Engineer: A phenylalanine sits among aliphatic side chains at this site on our target, A-type ATP synthase subunit F from Methanopyri.

The target sequence is MYKIAAIVDGRVAAGFRLAGVRAFEADRVDPEEKLKELASDPEIGVIVLDEEVMEKVKDVVEEIQREKLAEGKATPIFVSVPGPEGPKEELEIDEIVRRAIGVKIDLEKVER

The starting minibinder is LSLKELKGLKKYNKYIIKKYSKMLRLVDKKGLKNSPPGKLLIFKAKIMIKLAKKMDDKVQDLIDEKEDDHDDDDDDDDDDD

The two are predicted to dock like this:
């Protein structure tokens, strides 16, 4: 059993709260301190970060990932979402898949 | 939450569903469903799609409630006091 927390723009935080997510507004907290607090909570399995927050806390995310691996933990799992104005890096999904598999996705987009 | 903000959240939910549905299709098309990185991507996508659908349901309920209040048609006219 796991809970989901989010550190996101205030304009979308209300939506996450409606869905039962512990959502924190990125301009009302210190995102690095809040992230460390959430990552230490054993009940939180997924942490949602929007693209802007992710840029601000990327070093902390990497540190948590290293600690998680060293301790043999599977959580927390980090998920990125677009900001309130929509996706800024539309190729982000393709890049994540490409890094995971080492295959050029662009060739398949041409076949569509 | 205003009606404008609620409708904005519905558009936002569509972005999330679109992003993670595309991720599921790419993992399946690339034959990665059984690999560890593919399984992680599937887990993330399914969680986010479920969450966005739940958010959309709640947002739609609030939109419907505000539009019913605007009509003022069957709201609390039972004077049981």
């Amino acid at each position: 059993m796991y809970k989901i927390a989010a550190i996101v723009d205030g304009r979308v935080a209300a939506g996450f709260r409606l869905a039962g997510v512990r959502a924190f507004e990125a301009d009302r907290v210190d995102p690095e301190e809040k992230l460390k607090e959430l990552a230490s909570d054993p009940e939180i399995g997924v942490i949602v970060l929007d693209e802007e927050v992710m840029e601000k806390v990327k070093d902390v995310v990497e540190e948590i990932q290293r600690e998680k691996l060293a301790e043999g933990k599977a959580t927390p799992i980090f998920v990125s979402v677009p900001g309130p104005e929509g996706p800024k890096e539309e190729l982000e999904i393709d890049e994540i898949v490409r890094r995971a598999i080492g295959v050029k996705i662009d060739l398949e987009k041409v076949e569509r | 939450l205003s009606l404008k903000e609620l409708k904005g959240l519905k558009k936002y939910n569509k972005y999330i569903i679109k992003k993670y549905s595309k991720m599921l299709r790419l993992v399946d098309k690339k034959g990665l469903k059984n690999s560890p990185p593919g399984k992680l991507l599937i887990f993330k996508a399914k969680i986010m799609i479920k969450l966005a659908k739940k958010m959309d349901d709640k947002v739609q309920d609030l939109i419907d409630e505000k539009e019913d209040d605007h009509d003022d048609d069957d709201d609390d006219d039972d004077d049981d006091d």

Analyst: That is target Phe16, which both binder helices touch. All structures and binding outcomes here are computed, not measured.

Engineer: The first trial mutates binder leucine 40 to arginine. The leucine rests against target Ile77.

Analyst: Predicted binding is unchanged. Arginine finds no lasting partner, so that contact seems dispensable. The start remains the incumbent, our best design so far, and only improvements carry forward.

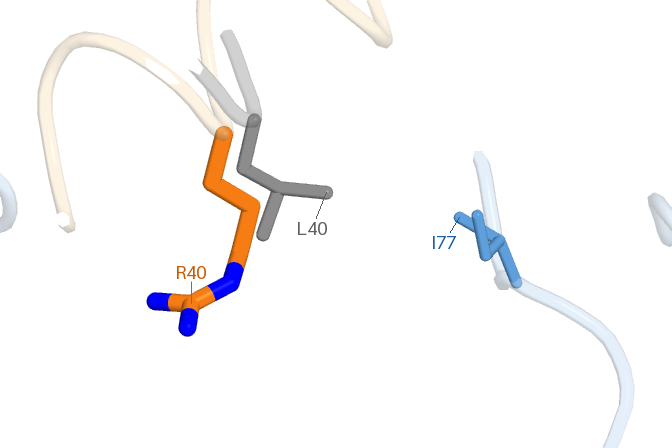
Leucine 40 to arginine near target Ile77, with the old side chain gray, the new orange and target residues blue. In every panel, a dashed line is a polar contact in that particular model; a bond that most other predictions lack is treated as absent in the text.

Engineer: What about lysine 30 to methionine? The lysine touches target Ile101.

Analyst: It is predicted to be harmless. Methionine meets target Val97 instead, apparently an even trade.

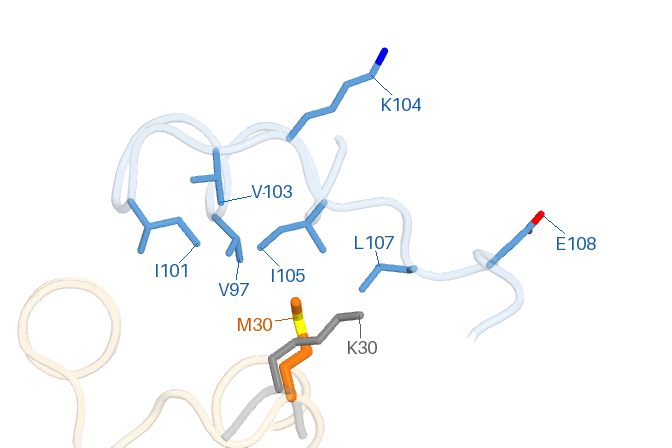
Lysine 30 to methionine near target Val97 and Ile101.

Engineer: And leucine 1 to alanine, trimming a loop residue that meets target Ala14?

Analyst: Predicted binding holds steady. The contact disappears, suggesting it contributes little.

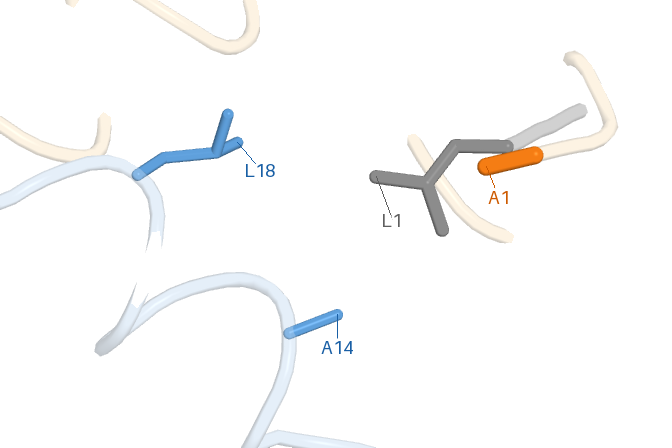
Leucine 1 to alanine near target Ala14 and Leu18.

Engineer: In the second helix, methionine 48 to tyrosine? The methionine lies against target strand residues Val48 and Val79.

Analyst: Predicted binding is far weaker. Tyrosine keeps Val79 and hydrogen-bonds to the target backbone at Ser80 and Val81, but leaves Val48, while binder Leu40, Lys44 and Leu51 lose some packing. The rigid ring probably fits poorly where a flexible chain settles easily.

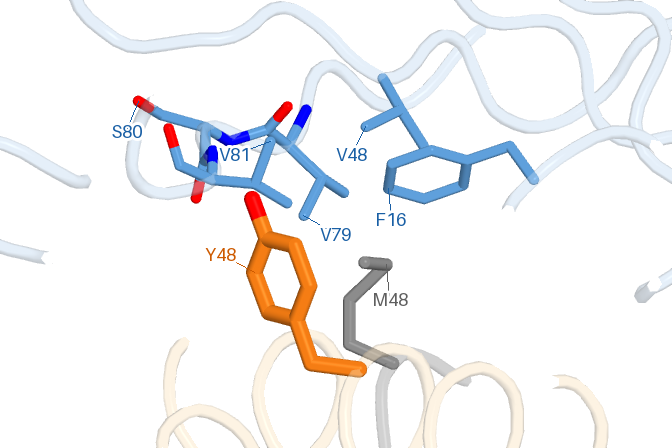
Methionine 48 to tyrosine near target Val48, Val79, Ser80 and Val81.

Engineer: Lysine 29 to alanine, where the lysine has no stable target contact?

Analyst: Predicted binding stays level. Alanine has none either, consistent with a position outside the interface.

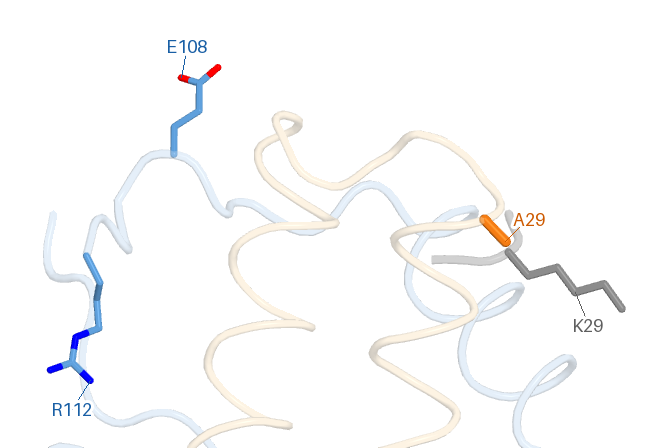
Lysine 29 to alanine, with target Glu108 and Arg112.

Engineer: Leucine 62 to alanine? That leucine touches target Leu18.

Analyst: The mutation is predicted to be harmless. Alanine loses the contact, which appears peripheral.

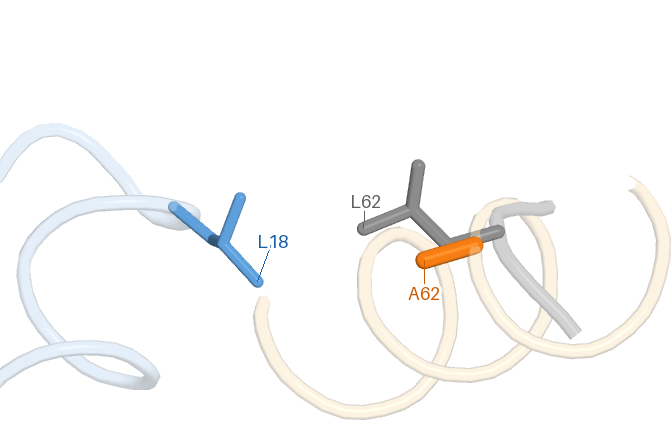
Leucine 62 to alanine near target Leu18.

Engineer: How does proline 37 to threonine fare? The proline meets target Ala100.

Analyst: Predicted binding is unchanged, although threonine makes no persistent contact.

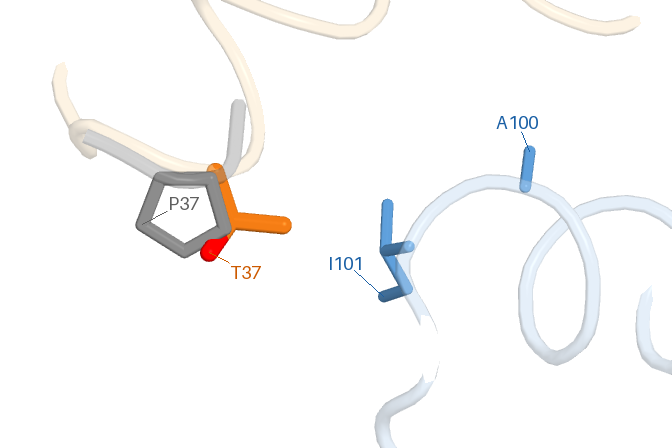
Proline 37 to threonine near target Ala100 and Ile101.

Engineer: In the first helix, tyrosine 15 to tryptophan? The tyrosine lies on target loop residues Gly86 and Pro87.

Analyst: Predicted binding is improved, making this the incumbent. Tryptophan keeps those contacts and reaches target Glu85, while binder Tyr12 and Ile16 gain packing against target Val81. The broader ring plausibly covers more of the loop, where glycine leaves the backbone accessible.

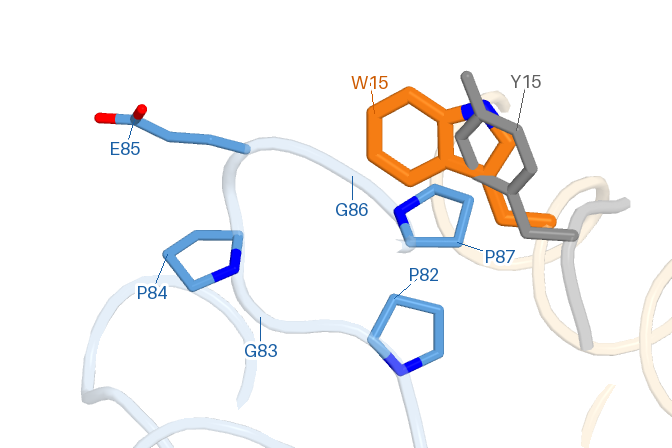
Tyrosine 15 to tryptophan near target Glu85, Gly86 and Pro87.

Engineer: With Trp15 in place, lysine 58 to glutamine? The lysine leans on target Leu18.

Analyst: Predicted binding is about the same. Glutamine also touches Leu18, so the charge seems unnecessary.

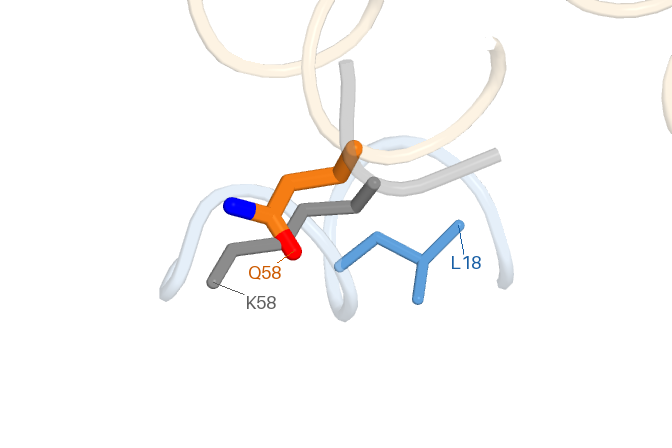
Lysine 58 to glutamine near target Leu18.

Engineer: Lysine 44 to glutamate? This lysine contacts target Ile77 and Val79 and hydrogen-bonds to the backbone of Phe78 between them.

Analyst: It underperforms the incumbent in silico. Glutamate keeps the packing and forms a salt bridge with target Arg99, but loses the backbone bond. Unlike lysine, it cannot donate a hydrogen bond to a carbonyl, which likely costs more than the bridge returns.

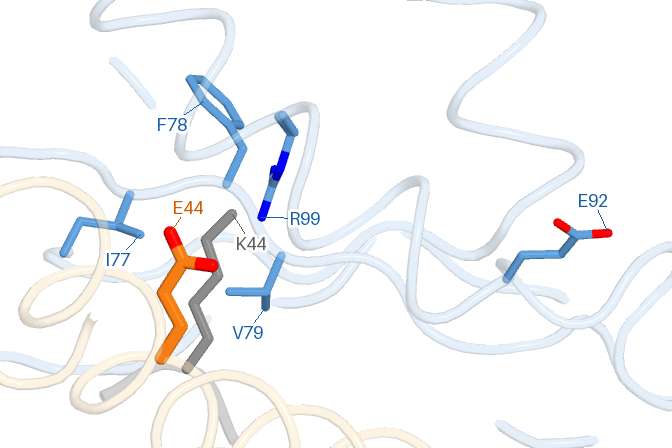
Lysine 44 to glutamate near target Ile77, Phe78, Val79 and Arg99.

Engineer: Tyrosine 12 to histidine? The tyrosine touches target Val12, Phe16, Val81 and Pro82, and hydrogen-bonds to that proline's backbone.

Analyst: Predicted binding is stronger, so His12 joins Trp15 in the incumbent. Histidine gives up packing against Pro82 but retains the hydrogen bond and the other contacts, and binder Leu9 gains target Ala14. The smaller ring may let the helix seat more comfortably.

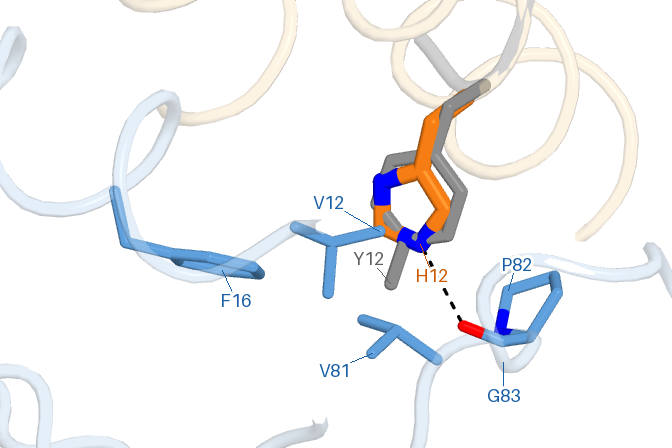
Tyrosine 12 to histidine near target Val12, Phe16, Val81 and Pro82.

Engineer: Proline 37 to isoleucine? In this incumbent, the proline only grazes target Ala100 and Ile101.

Analyst: Predicted binding is unchanged. Isoleucine merely brushes the same residues, probably burying little of its hydrophobic surface.

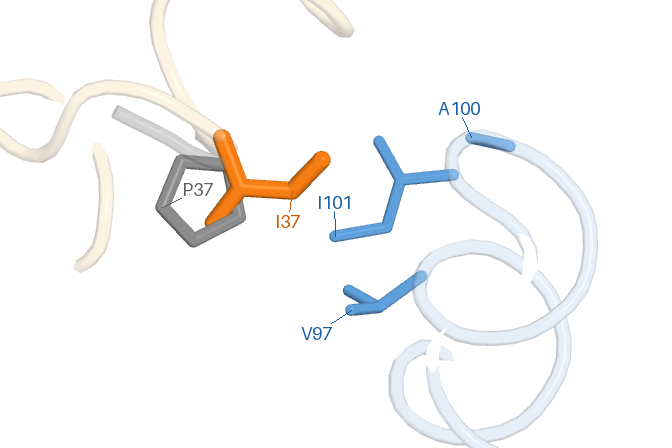
Proline 37 to isoleucine near target Ala100 and Ile101.

Engineer: From that same light contact, proline 37 to lysine?

Analyst: It ties the incumbent in silico. Lysine packs against target Ala100 and Ile101 and hydrogen-bonds to the alanine's backbone. The contacts don't explain why no gain follows.

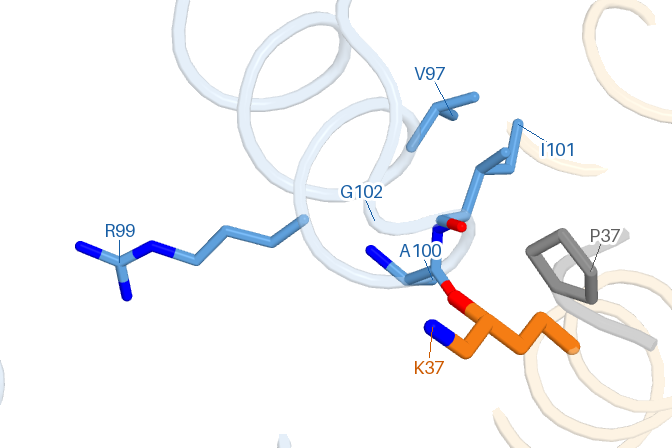
Proline 37 to lysine near target Ala100 and Ile101.

Engineer: Isoleucine 47 to leucine? The isoleucine skims target Tyr2, Ile4 and Val46.

Analyst: Predicted binding holds level. Leucine settles against Val46, while binder Lys19 loses its bond to the target's Ser80 backbone. Either isomer appears acceptable.

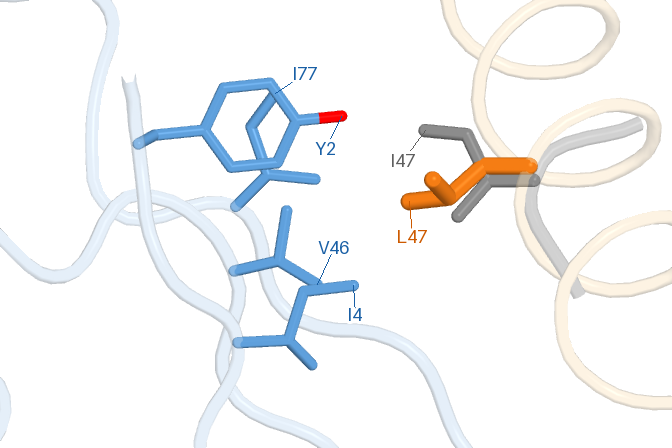
Isoleucine 47 to leucine near target Tyr2, Ile4 and Val46.

Engineer: Histidine 12 to tryptophan? The histidine sits against target Val12, Phe16 and Val81, bonded to the Pro82 backbone.

Analyst: Predicted binding is greatly reduced. Tryptophan keeps those contacts and adds a hydrogen bond to the target's Gly83 backbone. However, binder Leu9 loses target Val12 and Ala14, and binder Trp15 loses a contact with Pro82. Crowding is the likely cause, since the predictions worsen with size from histidine through tyrosine to tryptophan.

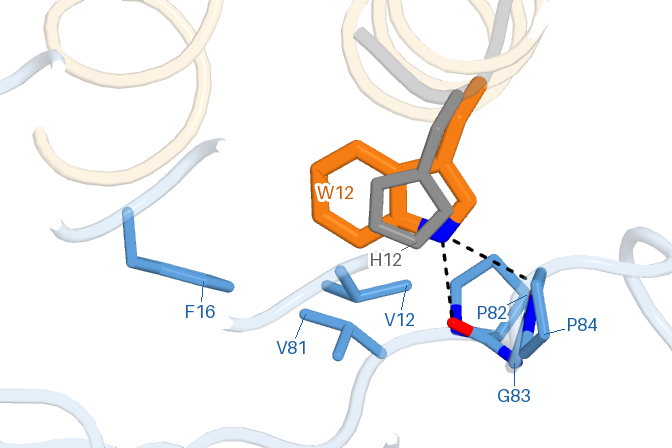
Histidine 12 to tryptophan near target Val12, Phe16, Pro82 and Gly83.

Engineer: Isoleucine 16 to leucine? The isoleucine rests on target Val81.

Analyst: That is predicted to be harmful. Leucine still touches Val81, so the contacts offer no clear explanation. Isoleucine's branching near the backbone may fit better.

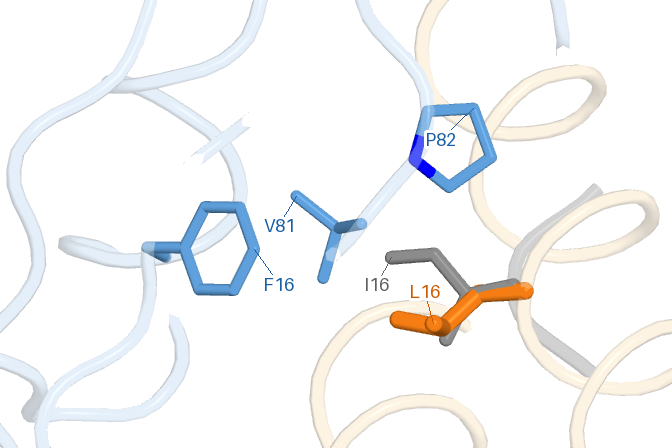
Isoleucine 16 to leucine near target Phe16, Val81 and Pro82.

Engineer: Methionine 23 to asparagine? The methionine has no stable target partner in the incumbent.

Analyst: Predicted binding is unchanged. Asparagine only brushes target Ile96, suggesting little need for a hydrophobic residue here.

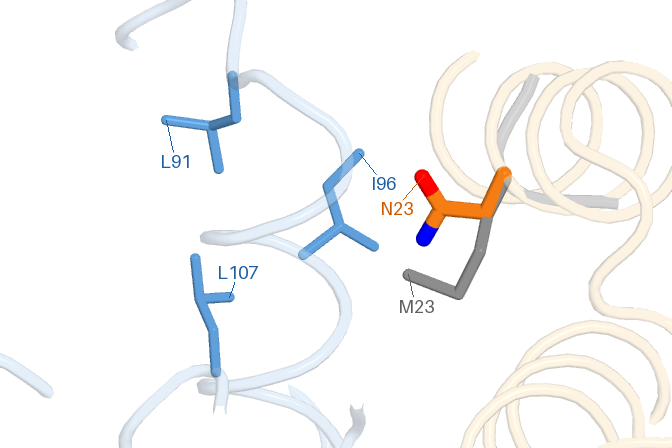
Methionine 23 to asparagine near target Ile96.

Engineer: Which design is best overall?

Analyst: The one combining tyrosine 15 to tryptophan and tyrosine 12 to histidine. It far outperforms the start in silico, with a confidently predicted interface.

Its sequence is LSLKELKGLKKHNKWIIKKYSKMLRLVDKKGLKNSPPGKLLIFKAKIMIKLAKKMDDKVQDLIDEKEDDHDDDDDDDDDDD

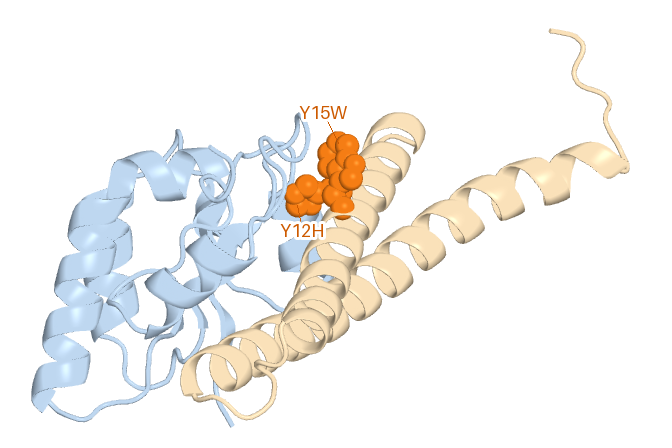
The final complex, target pale blue and binder pale orange, with binder His12 and Trp15 as orange spheres.

Engineer: What does this target want from a binder?

Analyst: On the binder's first helix, the predictions favor a compact, hydrogen-bonding ring at 12, a broad aromatic at 15 over the target loop, and isoleucine at 16 against target Val81. On the second, they favor lysine at 44, bonding to the target's Phe78 backbone, and flexible, hydrophobic methionine at 48. Binder Leu51 and Met55 cover target Phe16, though no trial tests them.

Binder positions 1, 23, 29, 30, 37, 40, 47, 58 and 62 tolerate the mutations tried. The predictions disfavor bulky rings at 12 and 48, glutamate at 44 and leucine at 16, and favor preserving the core's fit over adding polar contacts that disturb it.